User: How can a nanobody grip a site where charged side chains surround hydrophobic patches and exposed backbone? The target is 1-deoxy-D-xylulose-5-phosphate reductoisomerase from the Bacillus subtilis group.

Target: MKNICLLGATGSIGEQTLDVLRTHQDQFQLVSMSFGRNIDKAVPMIEAFQPKFVSVGDLDTYHKLKQMPFSFECQIGLGEEGLIEAAVMEEVDIVVNALLGSVGLIPTVKA

Starting nanobody: QVQLQESGGGLVQAGGSLRLSCTYSGQTSSIYAIGWFRQAPGKERETVATIFFKDGRPQYADAVKGRFTISRDNAKDTVYLEMNSLKPEDTAVYYCASDTLRFRSPSGYNWGQGTQVTVSS

Predicted complex (target, then binder):
Amino acid sequence: MKNICLLGATGSIGEQTLDVLRTHQDQFQLVSMSFGRNIDKAVPMIEAFQPKFVSVGDLDTYHKLKQMPFSFECQIGLGEEGLIEAAVMEEVDIVVNALLGSVGLIPTVKA
Amino acid sequence: QVQLQESGGGLVQAGGSLRLSCTYSGQTSSIYAIGWFRQAPGKERETVATIFFKDGRPQYADAVKGRFTISRDNAKDTVYLEMNSLKPEDTAVYYCASDTLRFRSPSGYNWGQGTQVTVSS
């Protein structure tokens, strides 16, 4: 089992990454993710993958997410510090940086 | 539990200043952050500013950056919101709230009763 941190989950590359994780759940687990402001897109992803840590880019989005009724425990971070915290979690094996938005820049997922 | 009480609201002319106070009590060692929020009539409550207790780091909504300052006085168990260059659009009920959990939880926030700020042109 490889533990994945996904930075930029709500963009197109982030969605493609989650599609790969969804089809290979026996090999990969999402343990942390980040997004900017798109809470409507992010909430279904958080519900489906149940990461332990989520970082958001915007203060208002941070407070909205903190108050949402998820059935599991999830730590919430903010801004650049939150991105670093998501990436450096002890259990993270692979960081996928989808913030750049380029297919040529997608990090290789290691098995 | 954490209890919160706002004070310092009132009527002020545009361009003026006010300082709001949020005094907290109870299980205050569990506070992760205190935020100021506001709600104008017919609008959703919105974030104004937040101060994180671990490192004293302030964060601001875009609409108030450069005009408002959030700060904490540990000796008085009080968080302040200094509001300068006030505009009529800042008219709202201002609430402070404490976030006592690192984890997401709807029950994690404790809210004050609010204090009215009215900015006249």

Model: It has to balance polar pairing with nonpolar packing. Every structure here, and every verdict on binding, is computed rather than measured. Numbering is sequential along each chain, not an antibody scheme, and swaps are always in the binder.

User: Take F103L and Y109D, in CDR3. F103 only grazes the target; Y109 hydrogen-bonds to target H63 and lies against helix residues H63, K66 and Q67. What happens to binding?

Model: Predicted binding falls sharply. No reliable pose emerges, but aspartate plausibly cannot cover the helix as a ring does.

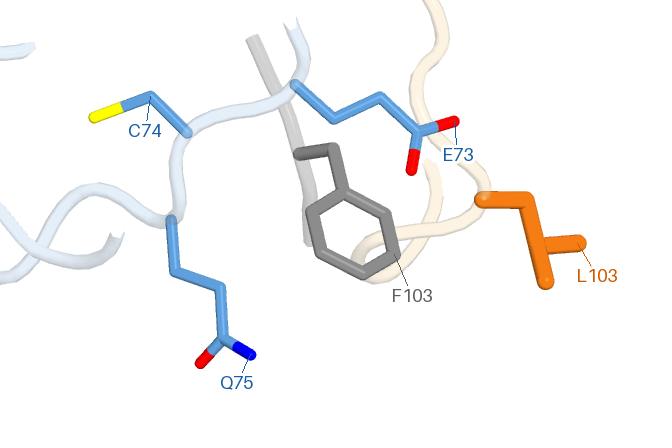
F103L overlaid on the earlier pose, old side chain gray and new orange, with target E73, C74 and Q75 in blue. The close-ups each come from a single predicted structure, whose polar contacts are dashed; the text goes by what most predictions agree on, which may be fewer bonds.

User: Is the P106L, Y109N mutant worse than the running best? P106 rests on target loop residue P69, and Y109 on the helix.

Model: Yes, it is predicted to be far worse, with no dependable pose. Losing either ring could be responsible.

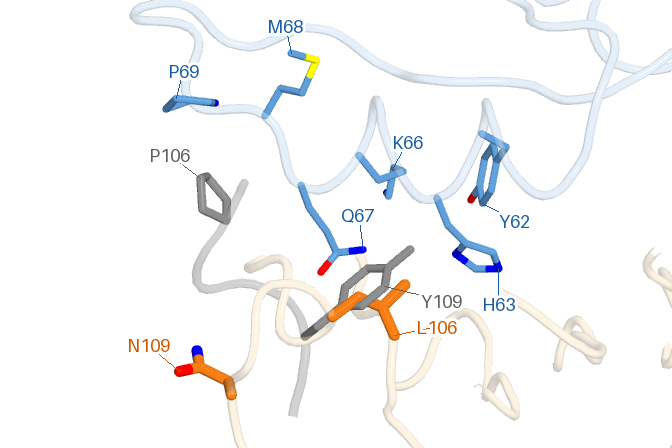
Y109N and P106L overlaid on the earlier pose, near target H63 and P69.

User: Do S105N and P106R strengthen the hold? S105 pairs backbones with target K66, beside the proline's contact with P69.

Model: No, modelled binding weakens. N105 bonds to target F72's backbone and touches C74, R106 finds no lasting partner, and binder R104 loses some packing. Proline may keep this loop in position.

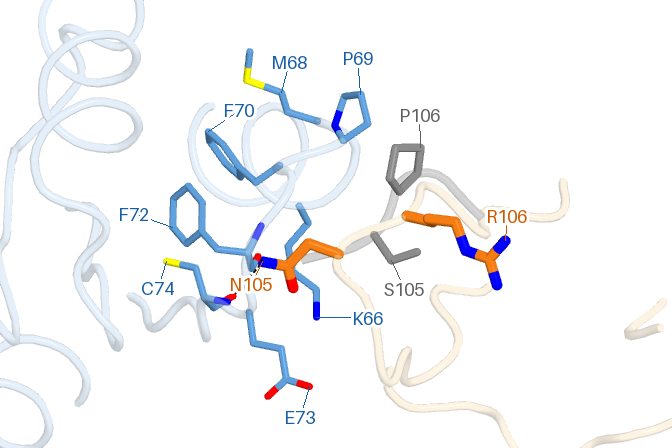
S105N and P106R near target K66, P69 and F72.

User: With R57H, Q59I and R104Y, which way would binding move? In CDR2, R57 salt-bridges target E81 and Q59 touches target L59 and L78. R104 contacts target K66, F70 and I76 and bonds to loop backbone.

Model: Downward, the prediction says. H57 loses the bridge, I59 keeps the same neighbours, and Y104 pairs backbones with target C74 but leaves I76. The lost bridge may contribute.

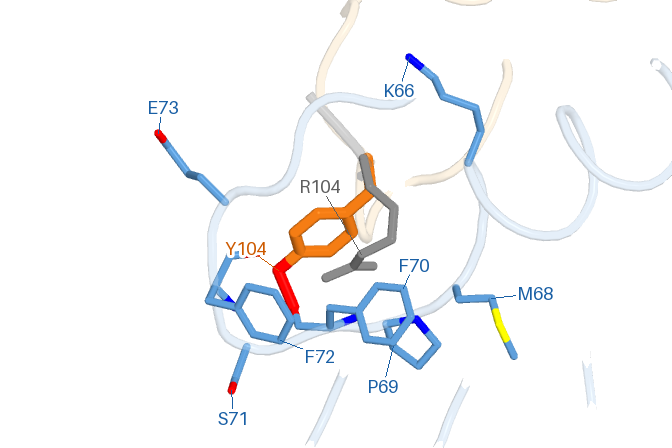
R104Y near target K66, M68, P69 and F70.

User: Next come F52Y and D99T. F52, in CDR2, sits against target Y62 and L78; D99, in CDR3, salt-bridges target K66. What happens?

Model: Computed binding drops steeply, leaving no trustworthy pose. Threonine cannot balance the lysine's charge, though tyrosine's added hydroxyl might also interfere.

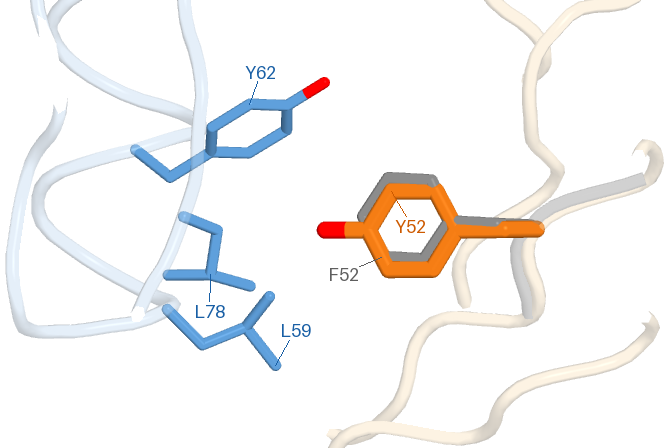
F52Y overlaid on the earlier pose, near target L59, Y62 and L78.

User: Is the F103Y, R104I, Y109F mutant worse? It changes the grazing phenylalanine, the loop-bonding arginine and the tyrosine on target H63.

Model: No, it is predicted to bind better and becomes the running best. I104 nestles among target L65, K66, M68, F70, C74 and I76, pairing backbones with C74. Y103 lies on target E73 and Q75 and makes a backbone hydrogen bond with K66. F109 keeps the helix packing without a hydroxyl. Isoleucine probably suits that largely nonpolar pocket, but no swap is isolated.

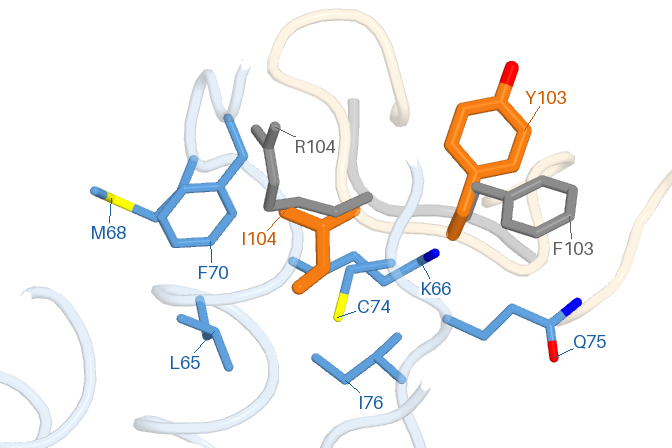
R104I and F103Y near target L65, F70, C74 and I76.

User: Do P106M and F109L tighten the grip? P106 now touches target Q67 and P69, and F109 covers the helix.

Model: No, predicted binding is much weaker, with no credible pose. Hydrophobicity alone seems insufficient, so ring shape may matter at either position.

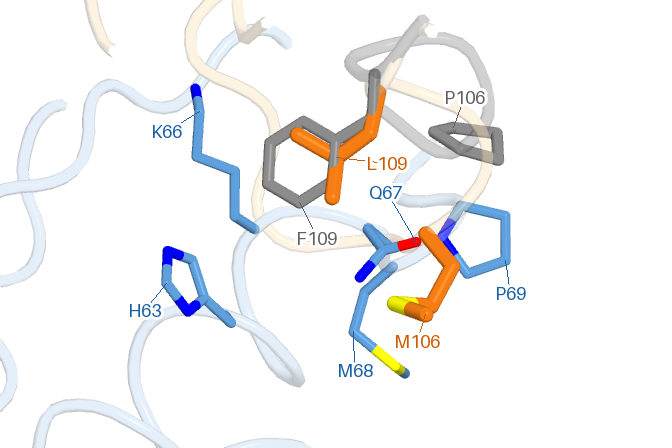
F109L and P106M overlaid on the earlier pose, near target H63, Q67 and P69.

User: If the running best acquires R57K and G108S, where does binding go? R57 bridges to target E81; G108 has no regular partner.

Model: Upward in the model, so both carry forward. K57 only brushes E81, while S108 meets target K66 and binder P106 gains target M68. The added packing may outweigh the bridge.

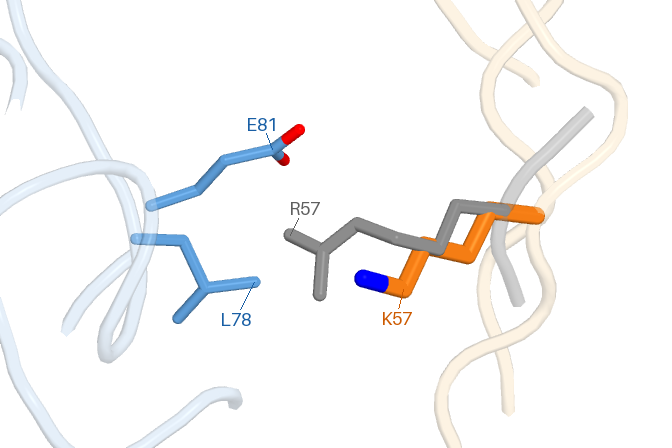
R57K near target L78 and E81.

User: Consider L101S, R102K, S105N and S107D. L101 and S105 make backbone hydrogen bonds with target K66, R102 makes one with I76, and S107 has no stable contact. What happens?

Model: Predicted binding increases, making this the running best. Those bonds persist, K102 adds target Q75, and D107 stays free. Binder F52, Y103 and P106 gain packing while S108 loses it. The loop may settle better as a whole.

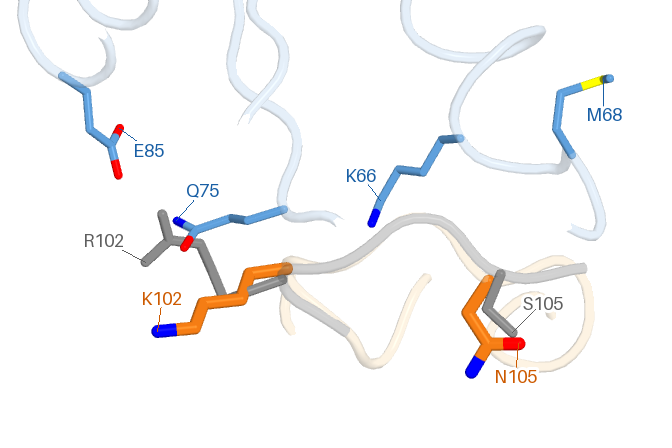
R102K and S105N near target K66 and Q75.

User: Is the F52L, S101N, Y103R mutant worse? F52 touches target Y62 and L78, S101 and Y103 bond to K66, and Y103 also covers target E73 through Q75.

Model: Yes, far worse by prediction. L52 loses Y62, N101 pairs with target I76, and R103 enters the pocket that held binder I104. CDR3 appears to slip out of register.

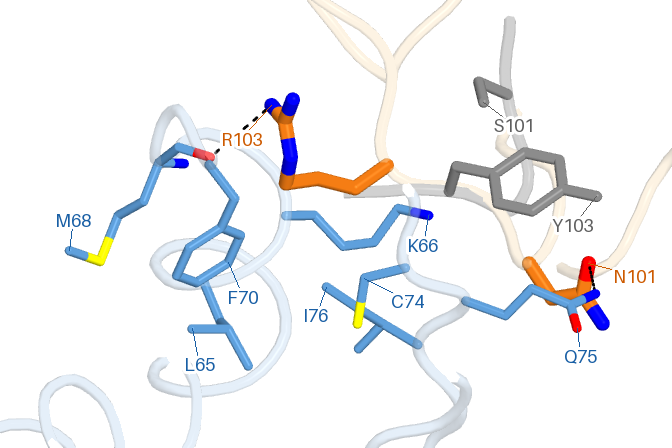
Y103R and S101N near target M68, F70 and I76.

User: Do K57N, D99E, S101W and F109H strengthen binding? In the running best, K57 bridges to target E81, D99 and S101 engage target K66, and F109 covers the helix.

Model: No, it is expected to weaken. E99 and W101 still engage K66, but N57 loses the bridge and H109 trades packing on target H63 for a hydrogen bond. Either loss could matter.

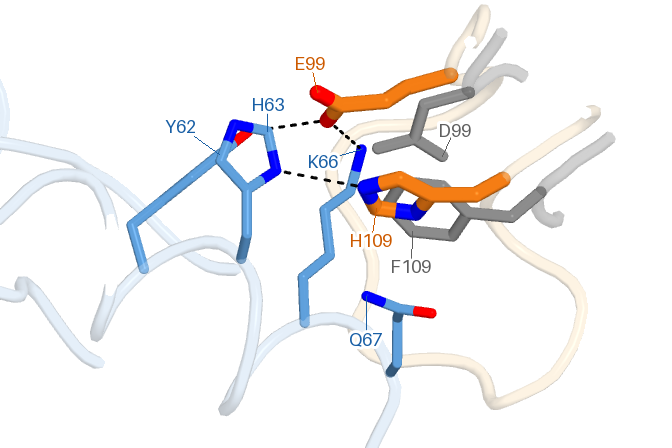
F109H and D99E near target Y62, H63 and K66.

User: Which way would K102L and F109Q move things? K102 touches target Q75 and pairs backbones with I76; F109 spans target H63, K66 and Q67.

Model: Downward, as modelled. L102 keeps only the backbone bond, and Q109 only hydrogen-bonds to Q67, probably a poor substitute for an aromatic face.

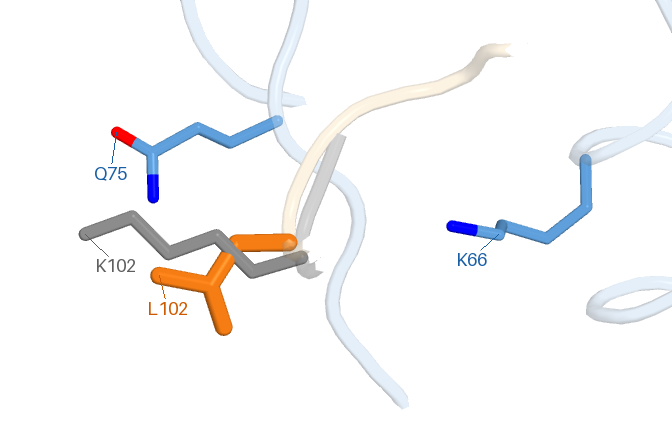
K102L near target K66 and Q75.

User: What follows from D99Y, Y103L, I104T and F109Q? The old residues hold the target's K66, E73 through Q75, nonpolar pocket and helix, respectively.

Model: A large predicted decrease, without a reliable pose. Disturbing several anchors together likely leaves too little to seat CDR3.

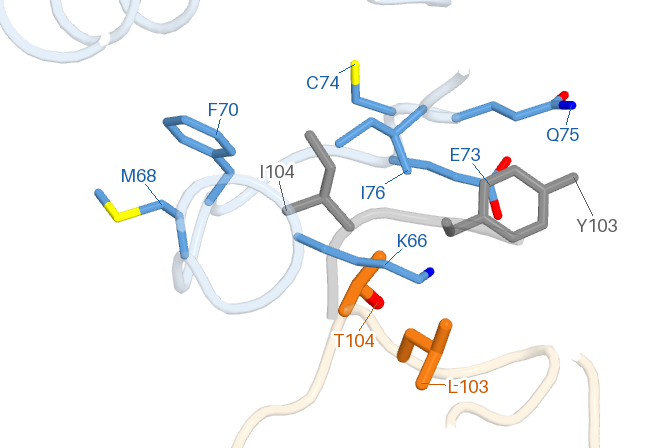
I104T and Y103L overlaid on the earlier pose, near target F70, C74 and Q75.

User: Is the T50Y, Q59Y, Y103K mutant worse? T50, in CDR2, hydrogen-bonds to target H63, Q59 touches target L59 and L78, and Y103 lies along target E73 through Q75.

Model: Yes, computed binding is worse, although K103 salt-bridges E73 and Y59 keeps its neighbours. Y50 leaves H63 for target L59 and Y62, and binder framework residue T47 loses target D60. The bulkier rings may displace that edge.

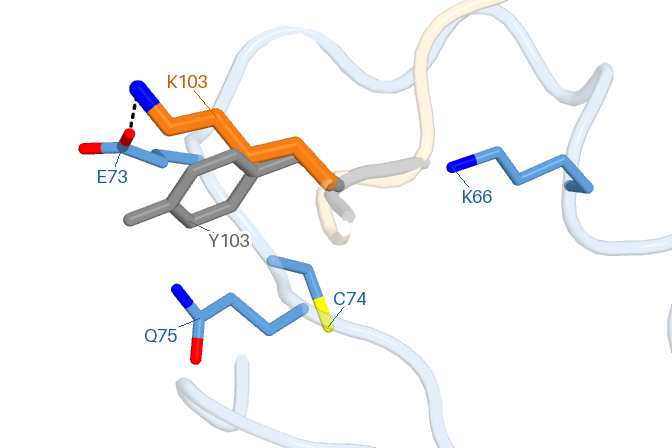
Y103K near target E73, C74 and Q75.

User: Do A33E, K57R and N105D strengthen the hold? A33, in CDR1, has no firm contact, K57 bridges to target E81, and N105 pairs backbones with target K66.

Model: No, predicted binding stays roughly level, and the running best stands. E33 bonds to target H63 as binder T50 loses that bond, R57 merely skims E81, and D105 keeps the pairing. Gains and losses may cancel.

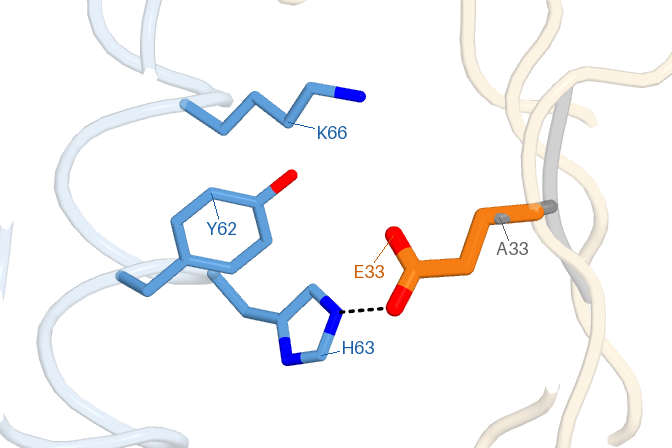
A33E near target Y62, H63 and K66.

User: Where would Q59G, D99N, K102L and Y103E take binding? Q59 touches target L59 and L78, D99 bridges to K66, and the other two line target E73 through I76.

Model: Far downward in the prediction, with no convincing pose. Plausibly, N99 forfeits the charge pair, glycine removes packing, and E103 repels target E73.

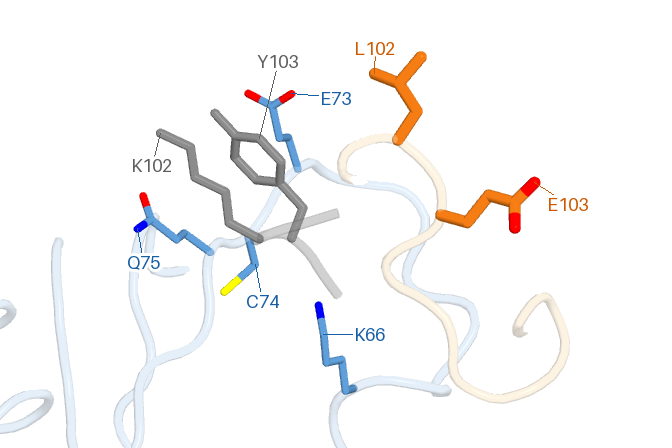
Y103E and K102L overlaid on the earlier pose, near target E73 and Q75.

User: What happens with Y32E and I104T? Y32, in CDR1, grazes target Y62, and I104 fills the pocket.

Model: Modelled binding decreases. E32 has no settled contact, T104 loses target L65 and M68, and binder K102 loses its bond to I76. Threonine may be too small and polar here, though Y32E could contribute.

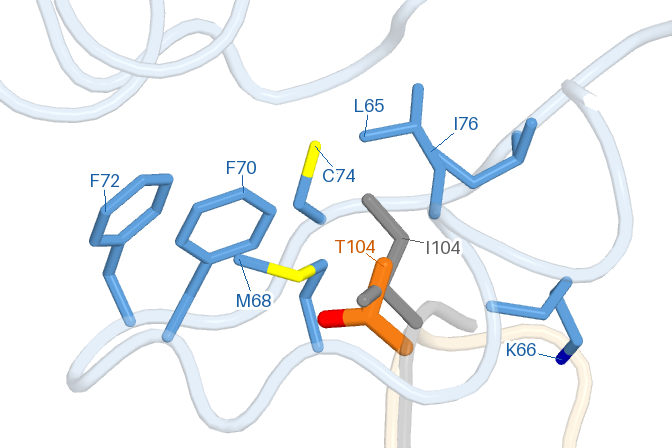
I104T near target L65, M68, F70 and I76.

User: Which design is best overall, and what does this target want?

Model: The best carries R57K, L101S, R102K, F103Y, R104I, S105N, S107D, G108S and Y109F. It is predicted to bind far better than the start, with a confidently modelled interface.

Final nanobody: QVQLQESGGGLVQAGGSLRLSCTYSGQTSSIYAIGWFRQAPGKERETVATIFFKDGKPQYADAVKGRFTISRDNAKDTVYLEMNSLKPEDTAVYYCASDTSKYINPDSFNWGQGTQVTVSS

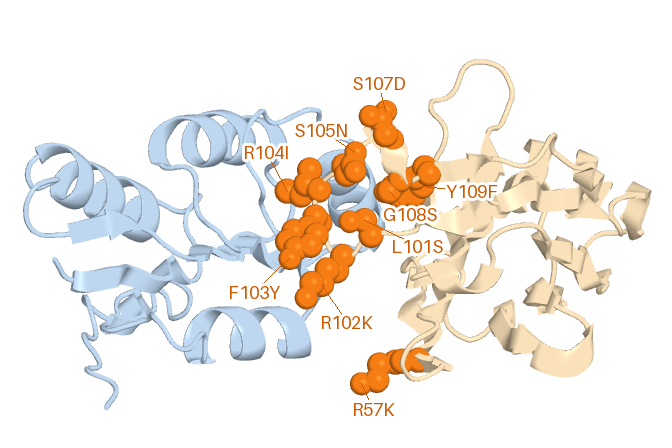
The final complex, target pale blue and binder pale orange, with changed side chains as orange spheres.

The predictions favor a CDR3 wrapped around target K66: aspartate at 99 for its charge, tyrosine at 103 along target E73 through Q75, isoleucine at 104 in the nonpolar pocket, proline at 106 and phenylalanine at 109 against the helix. Positions 101, 102 and 105 work mainly through backbone bonds and seem more tolerant. Elsewhere, they favor keeping small, polar T47 and T50 by target D60 and H63, F52 and Q59 against target L78, and a positive residue at 57 facing E81.

They disfavor mutants that neutralize 99, replace proline 106, put a nonaromatic residue at 109, shrink 104 or crowd 50. Because the swaps all come in groups, each preference remains an inference.